# Reviewing a minibinder for a CobQ/CobB/MinD/ParA domain protein

A tryptophan in a short loop marks the binding site on the target, a CobQ/CobB/MinD/ParA nucleotide binding domain-containing protein. Nonpolar side chains from neighboring helices lie beside it, with acidic and polar residues farther out.

Target sequence: MGYKIAFVSQKGGVSKSTLSRALGTTYAAAGWNVKIADLDINQSTSFTWLQRRLKSGVTPEVAVETFGTVASALKVADTYDLMIFDGAPHATKATAEVARLADLVVLPTALSVDDLEPTVRLANTLTGQEGVPIERIAIALSKVGKSKTQLQDARAYLAHTPYFVLDGQVPERDAFVLAQDKGLSIVETPFKGPKAQADELIQNIINRFESLVQSA

Starting binder sequence: MTDEEHDIRDAIFYLALFYLGEVRKANRAIARTRAASGGTGEGQAEIARLEGRKQALAREFHAKVSVLEPFDPANARSAREMVDRLARR

Structure prediction before any mutation:
């Protein structure tokens, strides 16, 4: 049975697809057979990203497929070492379904109150109503701006929750936009500073996943 | 952290991640064999072979990470512990 990592959020624009691609390309570079399951059939932006990657001839190859249902993704999940669920929009039954199945559920969030409160509310719904164990939730900080005070306040706010908060954060950087326009992920940017920032968060996601599955 | 220090950390990380993947494939194969034929002599022989493969993978990882270890002993130690723990399961 293959492993499953889900990226879910209440709000759009919090880097679910960006982090899904970065995680997928990291595992692929390490020789894992990985697929990104894009659950947003209306936008399919990771499929479009895959087309840019193929056109550019970038290696390693990363499988991406759009699925209308979680059930259809599960039919092929066991043929991969890892399936990464991306684009589970809004707190729907599909969101809860994938969160119950995943070995790790990552909730990316930006740092404003309007970003943090819905993120914690989603985590509370998943753990309180949908049967997701608290230890499977990990909060990832994305779209981080220049304010060190805002970052500190966001971490202090999240420290009052029972959820694991990943070390590291992904800032807003032009290097990440440029990379993804060429079918690269943010860990594949040629700019060493931005790459190191992306690597830190992605490697901490992987370390958390390893911790959870080894203790099981 | 210098560029060289980050490069060493990444090399250790990707090496460990590769071997964790290979050990997990062996562990999944052991689990499938145990469920399907664990009560047979053929099933037990296959499990024993797969256990041997896990130990060989761990030894290969240790040999390869040893080249990087002088440059980042703490990361190399953590990576060894992670791979060894998985191989013992």
């Amino acid at each position: 049975m293959g492993y499953k990592i889900a990226f879910v959020s209440q709000k759009g624009g919090v880097s679910k697809s960006t982090l899904s691609r970065a995680l997928g390309t990291t595992y692929a570079a390490a020789g894992w057979n990985v697929k990104i399951a894009d659950l947003d059939i209306n936008q399919s932006t990771s499929f479009t990203w895959l087309q840019r990657r193929l056109k550019s001839g970038v290696t390693p190859e990363v499988a991406v497929e759009t699925f209308g249902t979680v059930a259809s993704a599960l039919k092929v999940a066991d043929t991969y070492d890892l399936m990464i669920f991306d684009g589970a929009p809004h707190a729907t039954k599909a969101t809860a379904e994938v969160a119950r199945l995943a070995d790790l559920v990552v909730l990316p969030t930006a740092l404003s109150v309007d970003d943090l409160e819905p993120t914690v509310r989603l985590a509370n719904t998943l753990t309180g109503q949908e049967g997701v164990p608290i230890e499977r939730i990990a909060i990832a900080l994305s779209k981080v701006g220049k304010s060190k005070t805002q970052l500190q306040d966001a971490r202090a706010y999240l420290a009052h929750t029972p959820y694991f908060v990943l070390d590291g954060q992904v800032p807003e950087r032009d290097a990440f936009v440029l990379a993804q326009d060429k079918g690269l992920s943010i860990v594949e940017t040629p700019f060493k500073g931005p790459k190191a920032q992306a690597d830190e968060l992605i490697q901490n996601i992987i370390n958390r996943f390893e911790s959870l599955v080894q203790s099981a | 952290m210098t560029d060289e220090e980050h490069d060493i950390r990444d090399a250790i990380f990707y090496l460990a991640l590769f071997y964790l993947g290979e050990v997990r494939k062996a562990n999944r194969a052991i689990a499938r064999t145990r469920a399907a034929s664990g009560g047979t002599g053929e099933g037990q022989a296959e499990i024993a072979r797969l256990e041997g493969r896990k130990q060989a993978l761990a030894r290969e990882f240790h040999a390869k990470v040893s080249v990087l270890e002088p440059f980042d002993p703490a990361n190399a130690r953590s990576a060894r512990e992670m791979v060894d723990r998985l191989a013992r399961r």

The 89-residue binder lays helix 1 across the target, running from A196 and D199 past W32 to D81, while helix 3 meets the target near Q214. All structures and outcomes here are computed predictions, not laboratory measurements. Each variant is made from the running best and compared with it, and only improvements carry forward.

## 1. L17F

Binder L17, in the middle of helix 1, nestles among target Y27, A30, W32 and I206. If L17F is tested, it should come out far behind the running best. The variant cannot be placed reliably on the target, so its contacts are unknown. The ring is plausibly too bulky for this pocket.

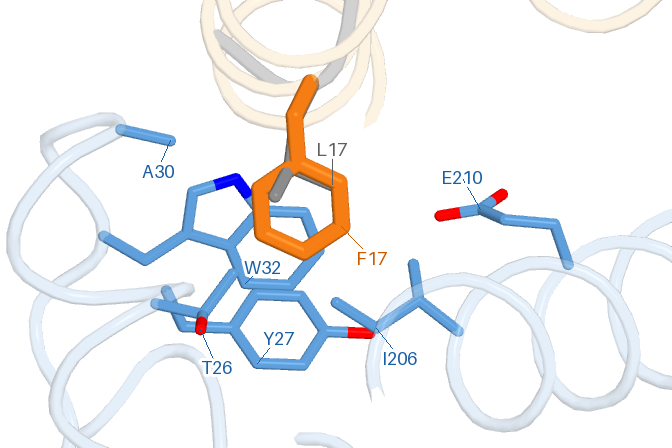
L17F is overlaid on the earlier pose, with the old side chain gray, the new one orange and target residues including Y27, W32 and I206 blue. Throughout, dashed lines are the polar contacts of just the one model drawn; the description keeps to bonds found in a majority of the models.

## 2. F18L and R85S

Binder F18 on helix 1 rests against target A30, and R85 on helix 3 hydrogen-bonds to target Q214. In the prediction, this variant looks like a large step backward. Both replacements only graze their partners, and binder Y14 loses target A30. Serine is probably too short to hold Q214, although neither substitution is isolated here.

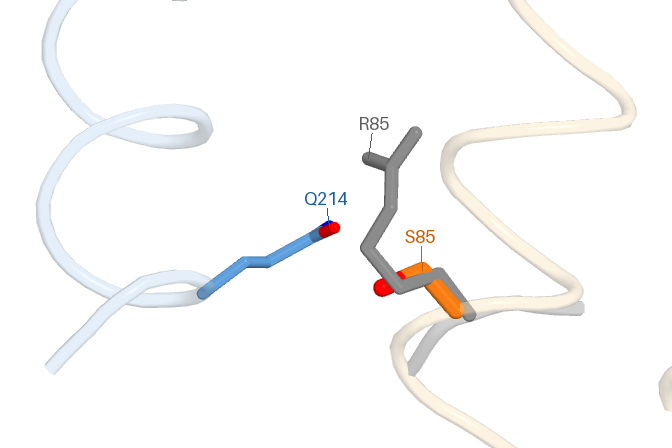
R85S is shown beside target Q214.

## 3. H6E and R28G

Toward opposite ends of helix 1, binder H6 touches target A196 and hydrogen-bonds to D199, while binder R28 pairs with target D81. The computed consequence for complex formation is a large loss. No dependable binding geometry emerges. Glutamate may repel D199, and glycine gives up the charge and can loosen a helix, so either could be responsible.

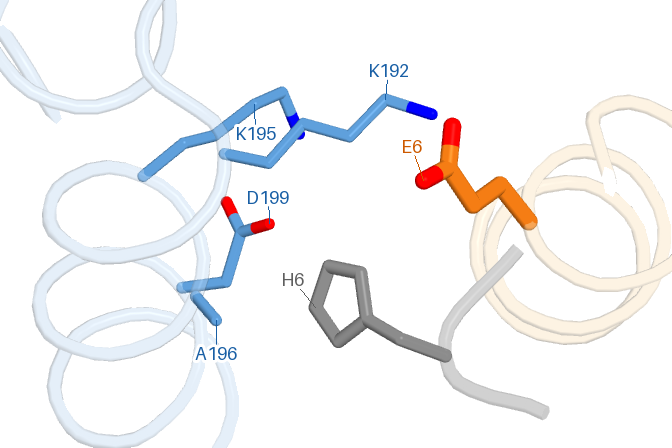
H6E is overlaid on the earlier pose near target K195, A196 and D199.

## 4. M82L

Binder M82 on helix 3 lies against target E210 and shares a backbone hydrogen bond with Q214. For M82L, the predicted binding verdict is neutral. Leucine keeps that bond but leaves E210, and binder R85 loses its hydrogen bond to target Q214. Those contacts appear dispensable in this setting.

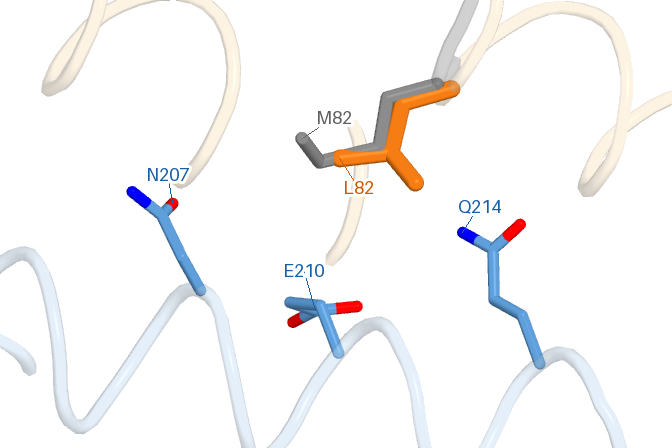
M82L is shown with target N207, E210 and Q214.

## 5. D3Y and R85H

Binder D3, early in helix 1, touches target K192, and binder R85 hydrogen-bonds to target Q214. Checked in silico, the pair looks like a major downgrade. The tyrosine meets target K192 and G193, the histidine scarcely reaches Q214, and binder M82 shifts from target E210 to Q214. Shortening R85 is a suspect, but M82L loses the same hydrogen bond harmlessly, so the contacts leave the drop unexplained.

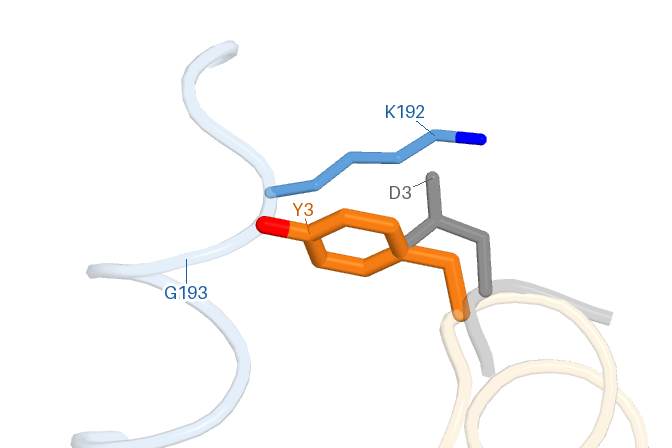
Binder D3Y is shown beside target K192 and G193.

## 6. L20K and K25R

On helix 1, binder L20 leans on target E210, and binder K25 forms a salt bridge with target D81. All told, this variant is predicted to bind more strongly, and it becomes the running best. K20 keeps the packing and adds a salt bridge to E210, while R25 preserves the one to D81. Binder R24 gains target W32 and binder R28 bonds to the target D78 backbone, though target K192 and A30 lose contact with binder D3 and Y14. Giving E210 a complementary charge is the likeliest benefit, but the substitutions are not separated.

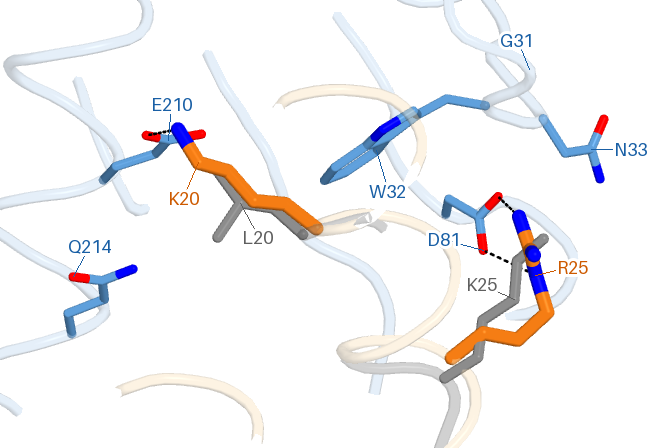
L20K and K25R are shown with target W32, D81 and E210.

## 7. L17I and F18M

Binder L17 occupies the pocket beside target W32, and binder F18 touches target A30. If tested, this pair should fall far behind the running best. Both replacements keep their partners, yet packing disappears between binder H6, Y14 and K20 and target A196, A29 and E210, respectively. Isoleucine branches close to the backbone and may shift how the helix sits, though methionine could contribute.

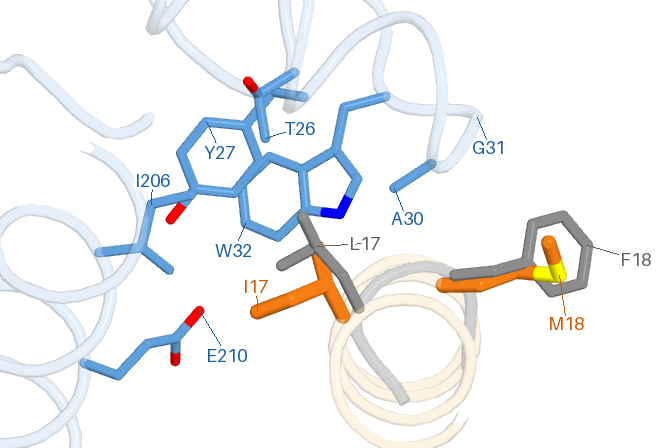
L17I and F18M are shown with target Y27, A30, W32 and I206.

## 8. L17F and R28V

Binder L17 sits in its pocket, while binder R28 engages target M1, the D78 backbone and D81. The modelled variant looks like a big setback. F17 touches target T26 and leaves W32, V28 finds no lasting partner, and binder R25 loses its salt bridge to D81. New contacts with target K192 and D199 evidently fail to compensate. A poorly fitting ring and a released acidic loop probably both matter.

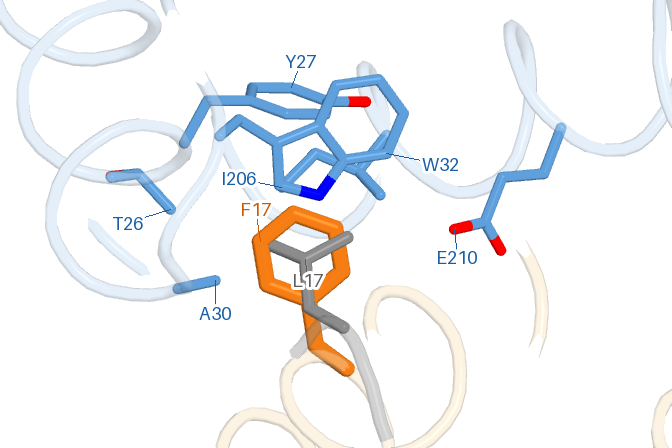
L17F is shown among target T26, Y27, A30, W32 and I206.

## 9. Y14N and L17N

Binder Y14 covers target T26 and A29, one helical turn from the pocket holding binder L17. The expected effect on complex formation is a heavy loss. The variant settles into no trustworthy arrangement. Small polar amides likely cover this largely nonpolar patch poorly, and burying them without hydrogen-bond partners is costly.

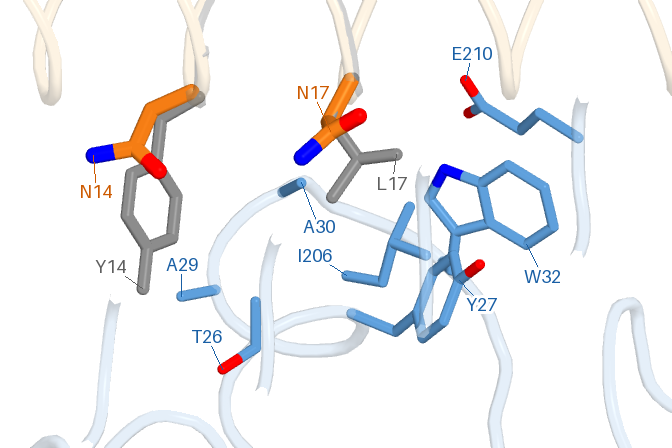
Y14N and L17N are overlaid on the earlier pose near target T26, A29, W32 and I206.

## 10. D10M

Binder D10 on helix 1 pairs with target K195 and hydrogen-bonds to Q203, with the acidic D199 close by. Here the computed binding verdict is favorable, and D10M joins the running best. Methionine lies along target D199 and Q203, and binder Y14 regains target A30, while binder R28 lets go of target D78. Relieving charge repulsion and adding packing apparently outweigh the lost polar bonds.

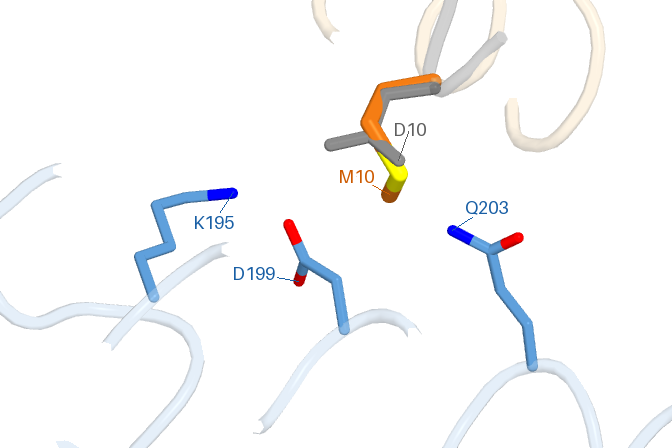
D10M is shown with target K195, D199 and Q203.

## 11. R24H

Binder R24 on helix 1 hydrogen-bonds to target Y3 and rests against that ring and W32. Assessed computationally, R24H looks like an upgrade, and it is carried forward. Histidine keeps both aromatic neighbors, touches target D81 and hydrogen-bonds to its backbone. Binder R25 and R28 gain contacts on that loop, and binder F13 reaches target T26, though some packing at target A29 and A30 goes. The compact ring may let the helix settle closer to the loop.

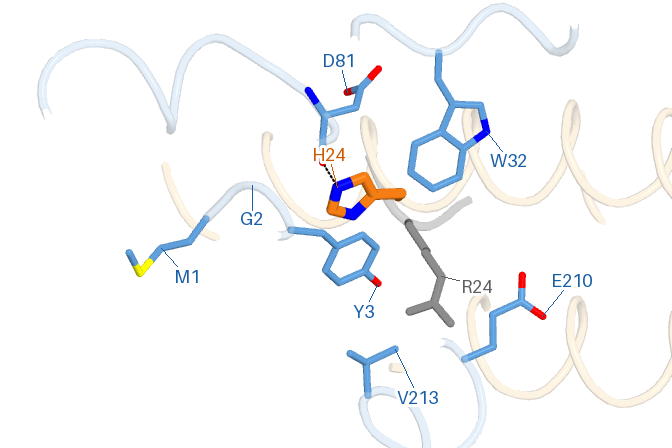
R24H is shown with target Y3, W32 and D81.

## 12. F18L

Binder F18 now only brushes target A30. Overall, the F18L variant is predicted to bind about as well as the running best. Leucine makes the same faint contact, suggesting that the ring is unnecessary. This casts suspicion on R85S in variant 2, although F18 is more engaged in that background.

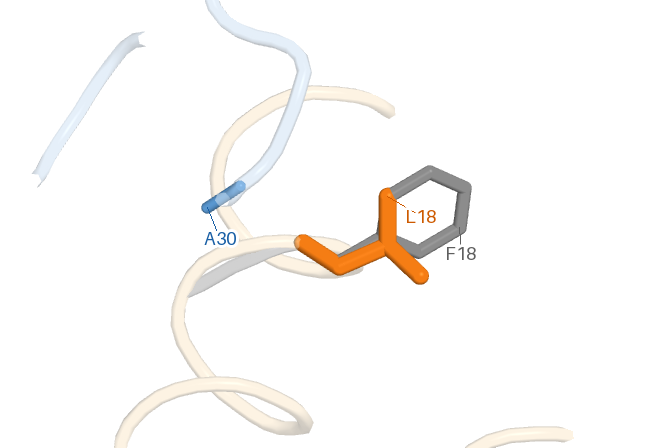
F18L is shown beside target A30.

## 13. R9Q and F13L

On helix 1, binder R9 hydrogen-bonds to target Q203, and binder F13 spans target T26, Q203 and I206. If tested, the pair should finish level with the running best. Both new side chains touch Q203. Packing by binder M10 and L17 thins, while binder Y14 regains target A29. The contacts do not clearly explain why these losses are tolerated.

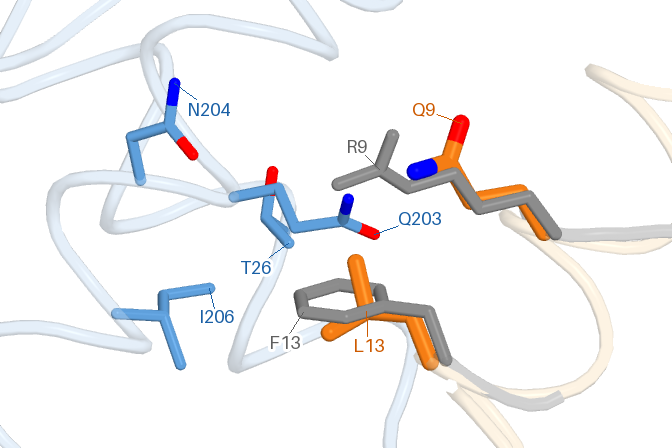
R9Q and F13L are shown with target T26, Q203 and I206.

## 14. K20P and R28L

Binder K20 pairs with target E210, and binder R28 holds target M1, D81 and the backbone of D78 and Y80. As modelled, this looks like a long step backward. Proline makes no stable contact, leucine merely skims M1, and binder L17 and H24 lose their packing against target W32. Losing salt bridges and distorting helix 1 with proline are both plausible causes.

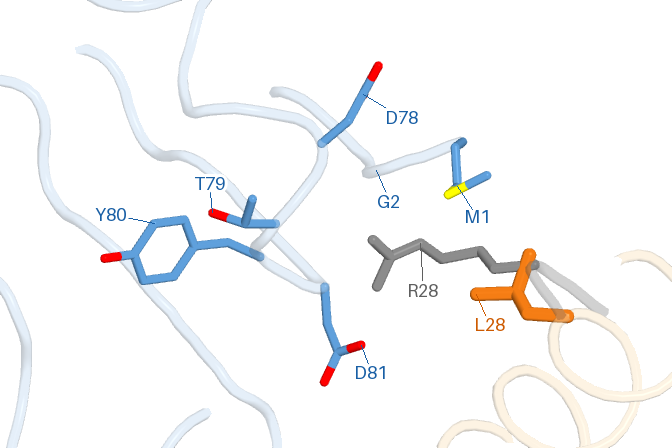
R28L is shown with target M1, D78, Y80 and D81.

## 15. L17Y

Binder L17 still contacts target Y27, A30, W32 and I206. The predicted consequence of L17Y for binding is a loss. Tyrosine retains A30, I206 and the backbone hydrogen bond with W32, but trades packing against Y27 and W32 for target T26. As with phenylalanine, the ring seems too large to sit where leucine does.

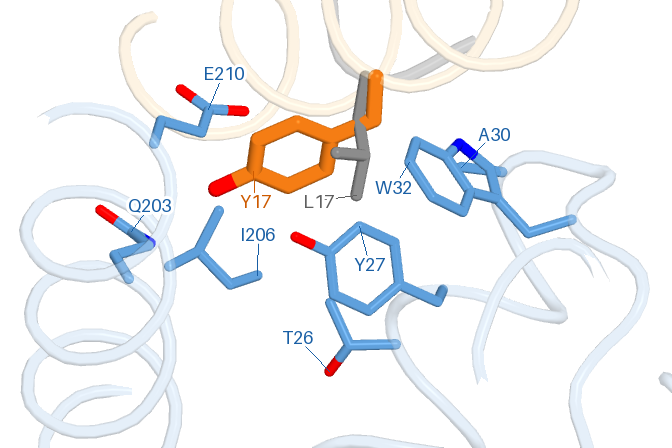
L17Y is shown among target T26, Y27, A30, W32 and I206.

## 16. F18V

Binder F18 lies at the rim, hardly reaching target A30. For F18V, the modelled binding verdict is neutral. Valine makes firmer contact with A30, but that small patch probably contributes little.

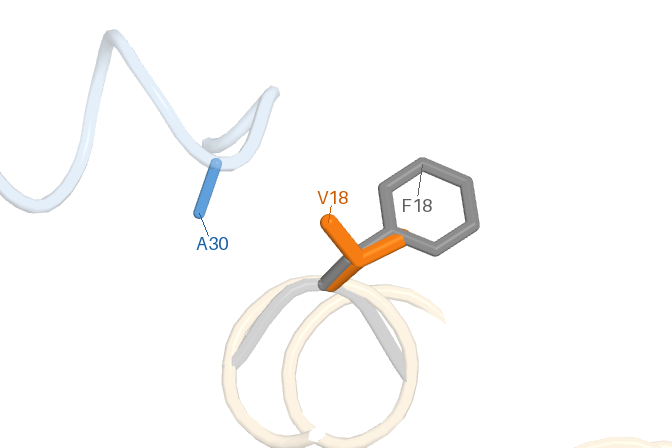
F18V is shown next to target A30.

## 17. H6Y

Binder H6 rests on target A196 and D199 and hydrogen-bonds to the latter. In silico, H6Y looks like a wash. Tyrosine retains the A196 contact and the hydrogen bond, though binder M10 slips off target Q203. Either polar ring seems able to serve here.

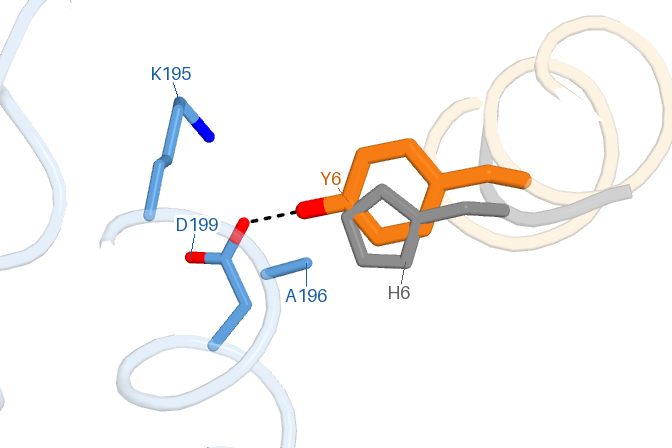
H6Y is shown with target K195, A196 and D199.

## The overall best design

Variant 11 is the overall best. It carries D10M, L20K, R24H and K25R, has a confidently modelled interface, and is predicted to bind far better than the start.

Final sequence: MTDEEHDIRMAIFYLALFYKGEVHRANRAIARTRAASGGTGEGQAEIARLEGRKQALAREFHAKVSVLEPFDPANARSAREMVDRLARR

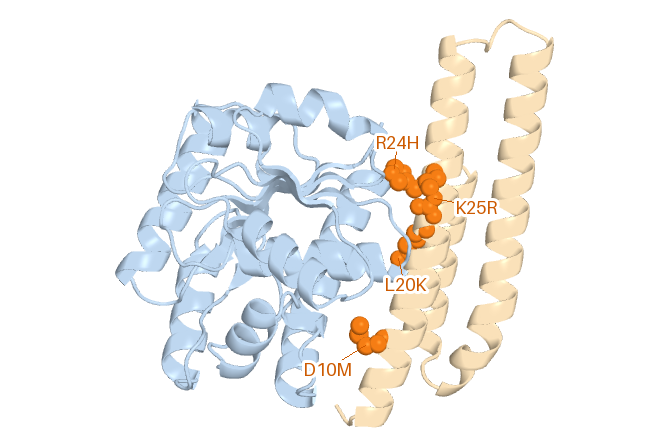
The final complex is shown with the target pale blue, the binder pale orange and side chains that differ from the start as orange spheres.

## What this target wants from a binder

The predictions favor an unbroken helix with leucine at position 17, seated among target Y27, A30, W32 and I206. Aromatic replacements fare worse on their own, and isoleucine and asparagine fare much worse in paired substitutions.

Around that pocket, they favor side chains suited to an acidic surface. At binder position 10, methionine beats aspartate beside target D199. At 24, histidine links target Y3 and W32 to the D81 backbone. Lysine at 20 and arginine at 25, favored as a pair, meet target E210 and D81. Arginine at 28 appears worth keeping, since every variant lacking it falls sharply, though always with a second substitution. The same caution applies to binder R85 and Y14.

There is more freedom at binder position 6, which accepts histidine or tyrosine, and at 18, where the final design accepts smaller nonpolar residues. M82L and the R9Q and F13L pair are also tolerated. The predictions argue against reshaping L17 or placing acids near target D199 and, less directly, against putting proline or glycine in helix 1 or removing the positive charges that face target D81 and E210.